Mutating a minibinder against a DNA-binding response regulator

The starting design is an 81-residue minibinder that rests two helices and two loops against a DNA-binding response regulator from Gammaproteobacteria, possibly just one domain of that protein. All structures and binding effects here are model predictions, and none is an experimental finding.

Target sequence: MADILIVDAADQIKSEFSAERASVQYAENEMQALNKSAGSSSAIILLHYEARKNQTPEYIKQLNSVPQSKVVVIAQALSDKDILACLMAGAQGYIKIKDLGRYSERLLSAISKGEAWISRRMTAELLNILRSA

Starting binder sequence: NEEDIDVEEFKEILKEFKEAVKKILKRNGVPEDSELAKKILKDIDKAIDNADEDPEYNFPILKVLRKVFKIIKEKKKEDES

Here is the predicted structure of the unmutated complex.
């Protein structure tokens, strides 16, 4: 059973997310999220981008300091720049809110295994960054 | 705007990346015929073969990125000493 922490002050993820075999907790901000994830060694964190907007990459770095945490960024829509910033900060994936209903179980399975959830387009952008390094 | 890139375009990008990785590995002292290089290049080939799958099948390339960054970091440490 996966321990899921949803960080969403806009209450947009709850209605789209469906996982029958998951223990789900909610947080509205980073302080609540850190407190709740500190008690779990394998939490999957579904982080709504709008919780911190352009500060989300720094928030991801803080959440990643919790051992075994895995952060997936969720939003209605994000620019490529913002998605890349989140992935570079250590997010394990990005998914649109509209896709959660269809992909919730597959997403959780992949993330639990340590796999990524990244589109082909975003993968190509990451590859370009590495090539330029 | 919501659609992914074309699968054939993505495959070409991966093939170009594979060649870039060969150069990066060689530059950092990792022979192409080493077990480490073979594994990295095999994972890129898997990503090419699975390019038309759902997003979750892109995970081999993230593993490659992590390994290549680690190799670059280790070489920088050696050069700084």
């Amino acid at each position: 059973m996966a321990d899921i922490l949803i960080v969403d002050a806009a209450d947009q993820i709850k209605s789209e997310f469906s996982a029958e075999r998951a223990s789900v907790q909610y947080a509205e901000n980073e302080m609540q999220a850190l407190n709740k994830s500190a008690g779990s060694s394998s939490a999957i964190i579904l982080l709504h981008y709008e919780a911190r907007k352009n500060q989300t990459p720094e928030y991801i770095k803080q959440l990643n300091s919790v051992p075994q945490s895995k952060v997936v960024v969720i939003a209605q829509a994000l620019s490529d720049k913002d998605i890349l910033a989140c992935l570079m900060a250590g997010a394990q994936g990005y998914i649109k809110i509209k896709d959660l209903g269809r992909y919730s179980e597959r997403l959780l399975s992949a993330i639990s295994k340590g796999e990524a959830w990244i589109s082909r387009r975003m993968t190509a952008e990451l590859l370009n960054i590495l090539r330029s390094a | 705007n919501e659609e992914d890139i074309d699968v054939e375009e993505f495959k070409e990008i991966l093939k170009e990346f594979k060649e870039a990785v060969k150069k990066i590995l060689k530059r950092n002292g990792v022979p192409e015929d080493s077990e480490l290089a073979k594994k990295i290049l095999k994972d890129i080939d898997k990503a090419i073969d699975n390019a038309d799958e759902d997003p979750e099948y892109n995970f081999p390339i993230l593993k490659v990125l992590r390994k290549v960054f680690k190799i670059i970091k280790e070489k920088k440490k050696e050069d700084e000493s």

The binder's first and third helices cover a mostly hydrophobic helical face of the target, running from T123 to R131. The binder's opening loop lies beside target R120 and R121, while the loop leading into its third helix follows target E115 to I118. This is the initial working design, the one on which mutations are made until another outperforms it.

Assuming the binder acquires F to K at position 69, the complex is predicted to be about as stable as before. In the third helix, binder F69 rests on target L130, whereas lysine finds no lasting partner. Binder L65 and V68 also cover that leucine, which may make the ring dispensable. The working design keeps F69.

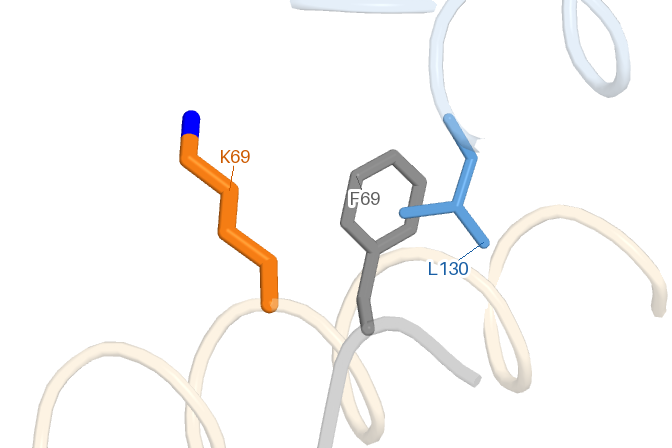
F to K at binder position 69, with the old side chain in gray, the new one in orange and target L130 in blue. In every panel, a dashed line is a polar contact in that particular model; the text counts only contacts that most of the models share.

E to Q at position 56 is expected to improve binding. This loop residue lies against target W117 in both versions, so the contact alone does not explain the gain. Glutamine keeps roughly the same shape without the negative charge, and may be easier to shield from water beside an aromatic ring. Q56 joins the working design.

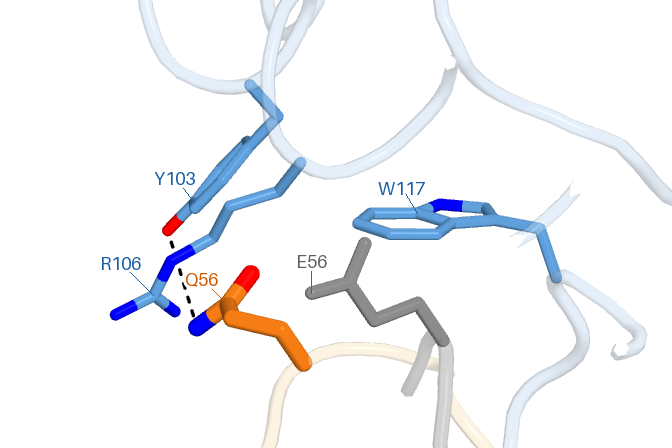
E to Q at binder position 56, with target Y103, R106 and W117.

If I to Y at position 13 goes ahead, the new design is predicted to roughly match the working design as a binder. From the first helix, isoleucine touches target A124. Tyrosine also reaches target L127 and N128, and forms hydrogen bonds with N128 and the backbone of A124. Extra contacts evidently need not bring a net gain, and I13 stays.

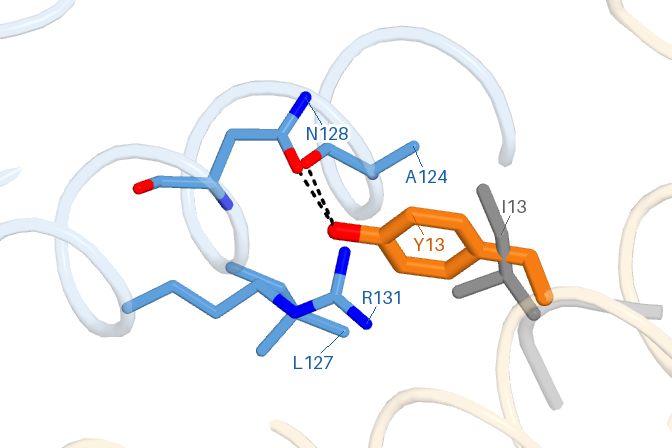
I to Y at binder position 13, with target A124, L127, N128 and R131.

With N to H at position 58, the computed affinity comes out about even with the working design's. The loop asparagine only grazes target A116, while histidine lies against target A110 and E115 and hydrogen bonds to the latter. However, binder Q56 leaves target W117 and binder L65 leaves target L127, perhaps cancelling the benefit. The mutation is set aside.

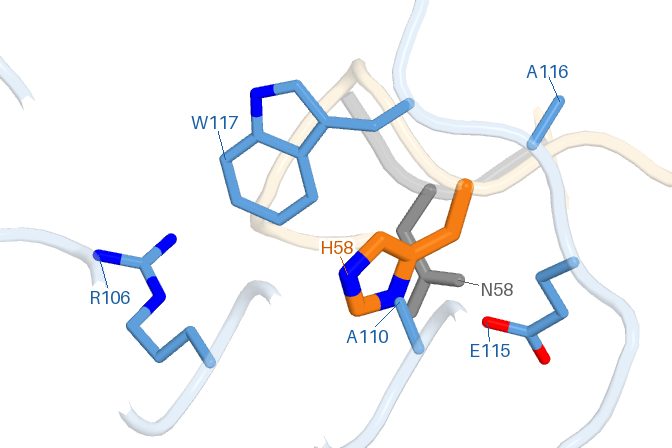
N to H at binder position 58, with target A110, E115 and A116.

Relative to the working design, I to D at position 5 weakens the modelled association. In the opening loop, isoleucine nestles against target R120 and R121, and its backbone hydrogen bonds to R120. Aspartate holds neither, and binder D4 loses its salt bridge to R120 too. Arginine has a hydrocarbon stem as well as a charged tip, and this position seems to rely on nonpolar packing. I5 remains.

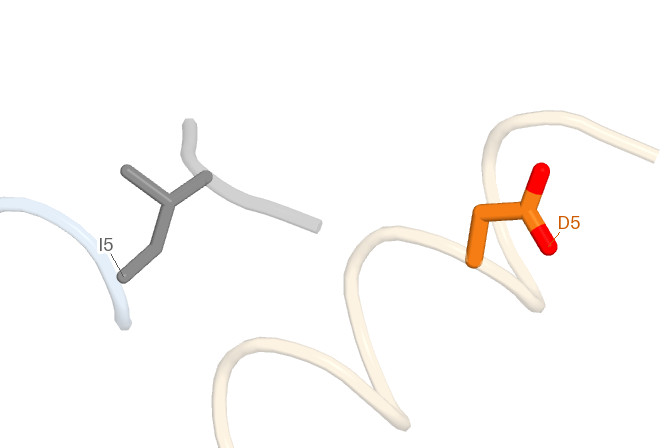
The old and new side chains for I to D at binder position 5.

F to I at position 10 greatly weakens predicted affinity. The phenylalanine, in the first helix, sits against target R120 and T123. With isoleucine the binder cannot be placed reliably, so there are no new contacts to compare. A flat ring probably offers the arginine a surface that a shorter, branched side chain cannot. The mutation is dropped.

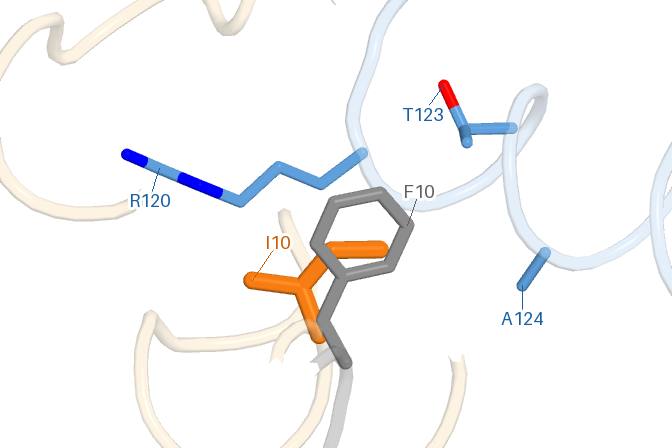
F to I at binder position 10, with target R120, T123 and A124.

Should the binder acquire L to A at position 62, the complex is expected to be less stable. Leucine reaches from the third helix to target A116, and the alanine design has no dependable modelled arrangement on the target. Trimming the side chain to a methyl group plausibly leaves a hydrophobic space unfilled. L62 stays.

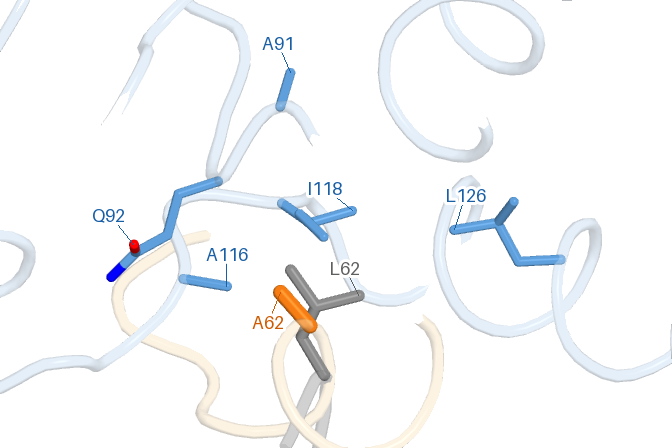
L to A at binder position 62, with target A91, Q92, A116, I118 and L126.

I to T at position 5 is expected to weaken binding. Threonine only brushes target R120 and R121, and the backbone hydrogen bond from this position disappears. It is branched like isoleucine but smaller and more polar. Taken with the aspartate design, this suggests that the opening loop needs hydrophobic bulk here, and I5 is again retained.

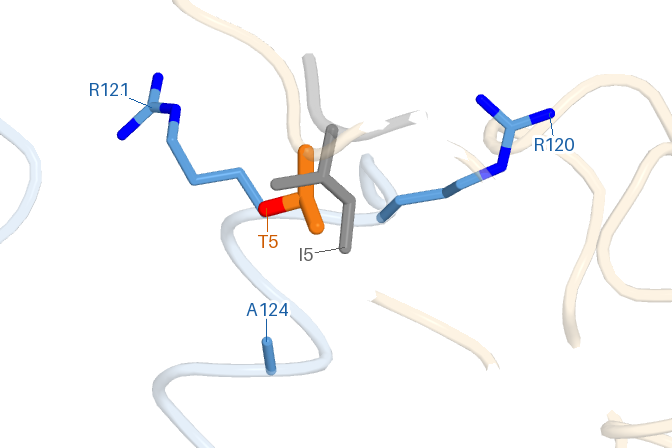
I to T at binder position 5, with target R120, R121 and A124.

If P to V at position 55 is made, the result is predicted to bind about as well as the working design. The loop proline has only a glancing contact with target R120, and valine has no persistent one. Exchanging one small nonpolar residue for another seems to matter little here. The working design keeps P55.

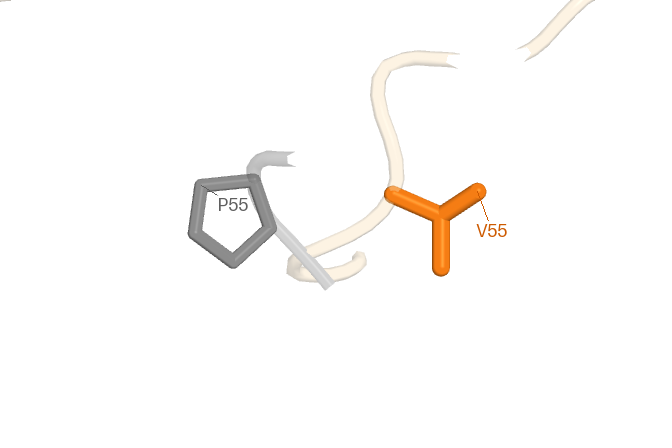
The old and new side chains for P to V at binder position 55.

A design combining F to N at position 17, I to R at position 61 and R to Q at position 66 comes out about level in predicted affinity. In the first helix, N17 still touches target L127 but trades L130 for R131. In the third helix, R61 gives up isoleucine's packing on target T123 and L127 and merely skims G114. Binder Q66 hydrogen bonds to the backbone of target L87 and A91, where arginine bonds to G90 and A91. Gains may offset losses, but the individual effects cannot be separated, and none of the mutations is kept.

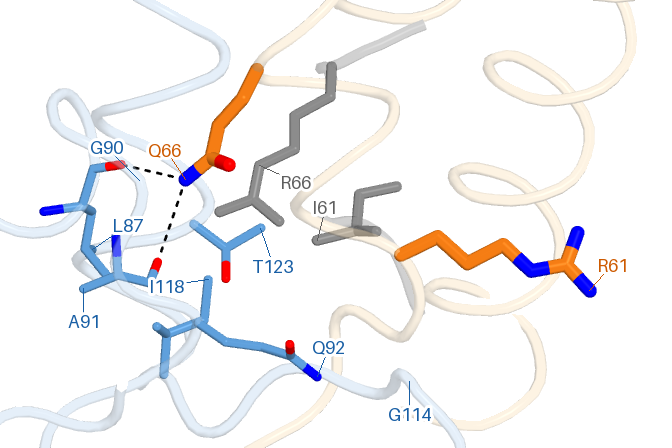
R to Q at binder position 66 and I to R at position 61, with target L87, G90, A91, G114 and T123.

Relative to the working design, V to D at position 7, N to G at position 58 and P to R at position 60 together strengthen the predicted association. In the first helix, D7 replaces valine's packing against target R120 with a salt bridge. In the loop, position 58 still makes only faint contact, and position 60 has no regular partner before or after.

The binder also shifts on the target. Its Y57 and L62 engage target I118, and its A51 backbone hydrogen bonds to target R120, while its D4 lets go of that arginine. No single mutation can take the credit, and all three enter the working design.

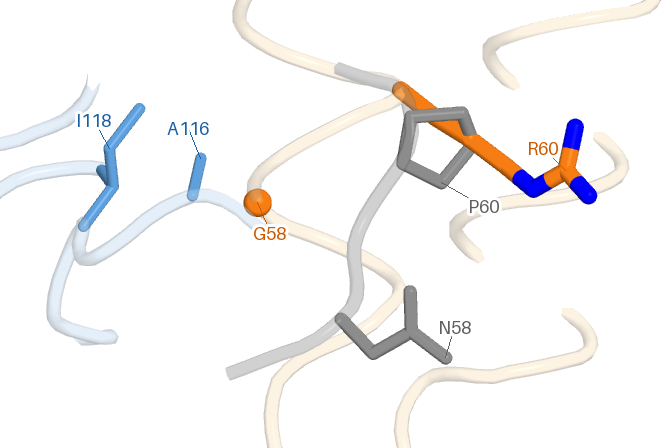
N to G at binder position 58 and P to R at position 60, with target A116 and I118.

D to Q at position 7 lowers the computed affinity. Neutral glutamine cannot keep the salt bridge and hardly meets target R120. Binder D4 returns to that arginine, while binder Y57 loses its hydrogen bond to target I118. This suggests that the charge of D7 is useful, though it does not show how much of the preceding gain comes from it. D7 stays.

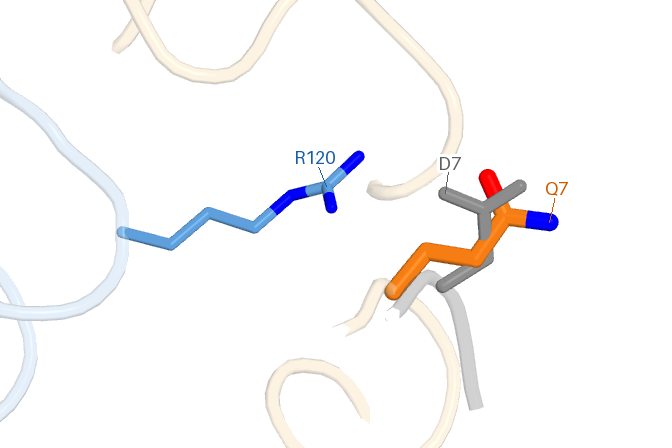
D to Q at binder position 7, with target R120.

Assuming the binder takes on F to Y at position 10, the modelled complex is more stable. Tyrosine preserves the ring's packing against target R120 and T123. Elsewhere, binder D54 gains a salt bridge to target R106, and binder P55 and Q56 settle against target R120 and W117, respectively. Alongside the isoleucine design, this points to a preference for an aromatic ring, although the added hydroxyl has no evident partner. Y10 is carried forward.

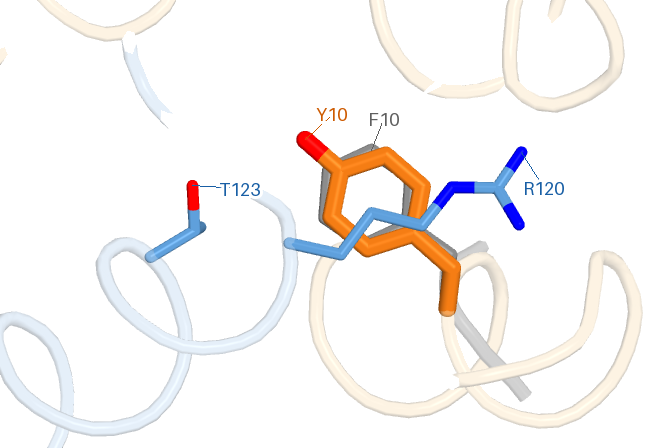
F to Y at binder position 10, with target R120 and T123.

F to N at position 59 is expected to improve binding. The loop phenylalanine leans on target E115 and A116, with a hydrogen bond from its backbone to E115. Asparagine instead pairs backbone to backbone with target A116. Other contacts rearrange: the backbone of binder D6 bonds to target R120, and binder Q56 loses a backbone bond to target I118. The smaller polar residue may let the loop seat more comfortably. N59 joins the working design.

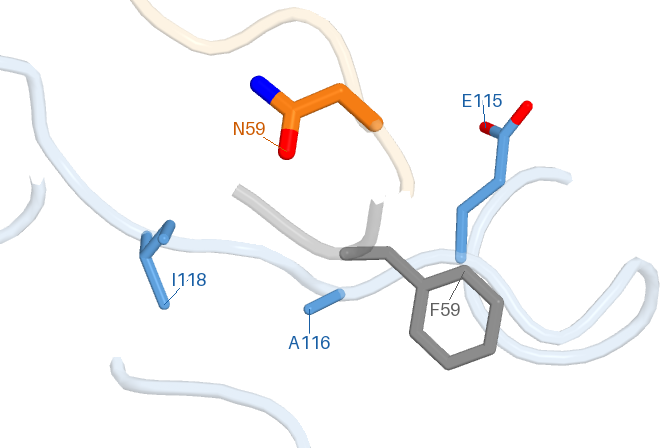
F to N at binder position 59, with target E115, A116 and I118.

If P to D at position 55 goes ahead, the working design is predicted to be the better binder by far. Proline now rests on target R120, which aspartate scarcely reaches despite its opposite charge. Binder E16, F17 and A20 also lose contacts along the target helix. Since valine is tolerated in an earlier working design, the trouble may be the added charge more than the missing proline. P55 remains.

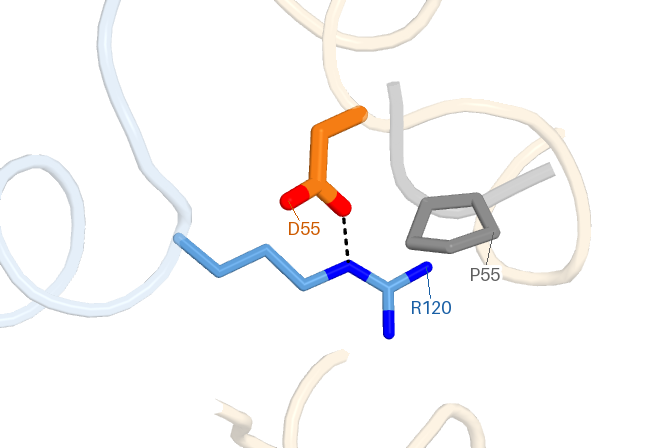
P to D at binder position 55, with target R120.

With A to T at position 20, the predicted affinity comes out about even with the working design's. In the first helix, alanine touches target L130, and threonine adds R131. Meanwhile binder E16 loses its packing against target L127 and R131, so contact appears simply to be redistributed. The working design keeps A20.

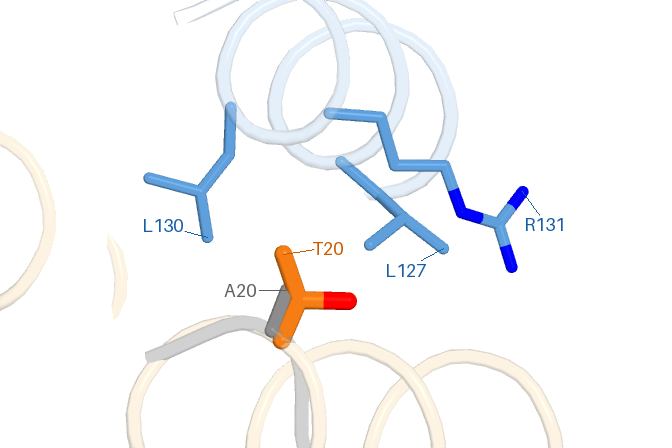
A to T at binder position 20, with target L127, L130 and R131.

Compared with the working design, E to S at position 16 greatly weakens the modelled association. Glutamate extends from the first helix along target L127 and R131 and forms a salt bridge with the arginine. Serine manages only a hydrogen bond to R131, and binder I13, F17 and A20 each lose some packing. Both length and charge probably count, and E16 stays.

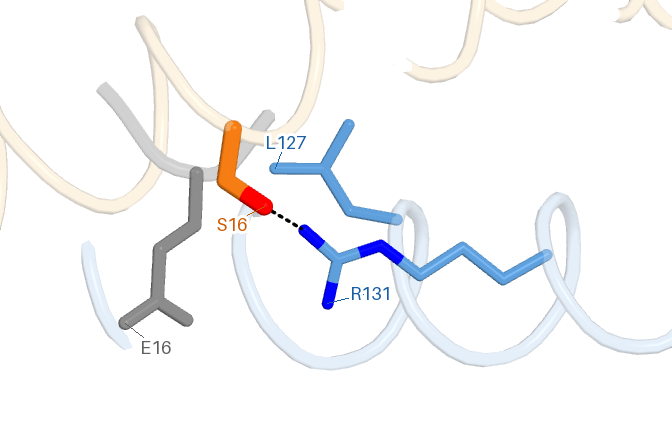
E to S at binder position 16, with target L127 and R131.

E to D at position 3 leaves predicted affinity essentially as it is. This glutamate in the opening loop just grazes target R121, and the shorter aspartate makes no consistent contact. There seems to be little to lose here, and E3 is retained.

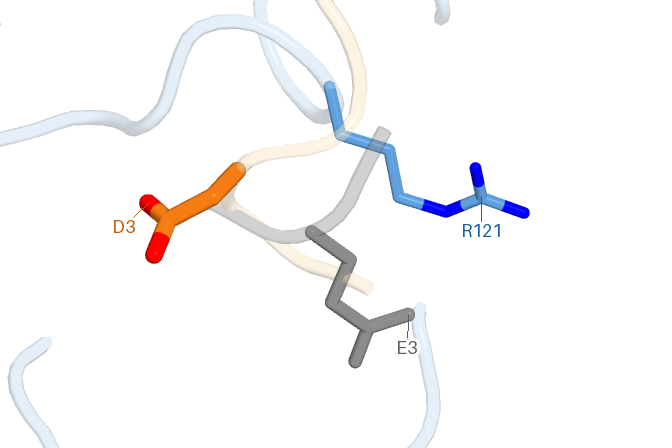
E to D at binder position 3, with target R121.

Assuming the binder acquires E to D at position 2, the complex is expected to be about as stable as before. Both acidic residues touch target S119 from the opening loop, so the difference in length appears unimportant. E2 stays.

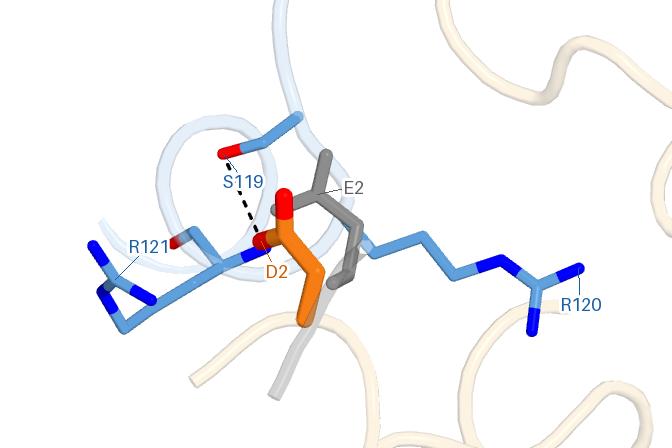
E to D at binder position 2, with target S119, R120 and R121.

The best design overall carries V to D at position 7, F to Y at position 10, E to Q at position 56, N to G at position 58, F to N at position 59 and P to R at position 60. It is predicted to bind far better than the starting design, and its interface is modelled with confidence.

Final binder sequence: NEEDIDDEEYKEILKEFKEAVKKILKRNGVPEDSELAKKILKDIDKAIDNADEDPQYGNRILKVLRKVFKIIKEKKKEDES

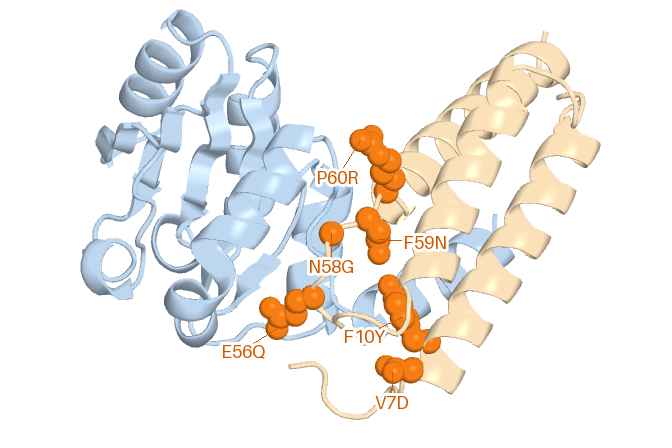
The whole final complex, with the target in pale blue, the binder in pale orange and the side chains that differ from the start as orange spheres.

The predictions favor a binder that surrounds target R120 with a hydrophobic side chain at position 5, an acid at position 7, an aromatic ring at position 10, preferably tyrosine, and a small nonpolar residue at position 55. They also favor a long acidic side chain at binder position 16, for target L127 and R131, and the bulk of leucine at binder position 62, beside target A116. Along target E115 to I118, the binder loop fares better with neutral amides at positions 56 and 59.

Binder F17, A20, I24, L65 and V68 provide hydrophobic cover for target L130, although the designs altering positions 17 and 20 suggest some tolerance there. The changes to avoid, on these predictions, are a small polar residue at binder position 5, loss of the charge at position 7 or the ring at position 10, and much shorter side chains at positions 16 and 62. A nearby arginine is not reason enough to add an acid: aspartate is favored at position 7, where it forms a salt bridge, and disfavored at positions 5 and 55, where it replaces packing without forming one.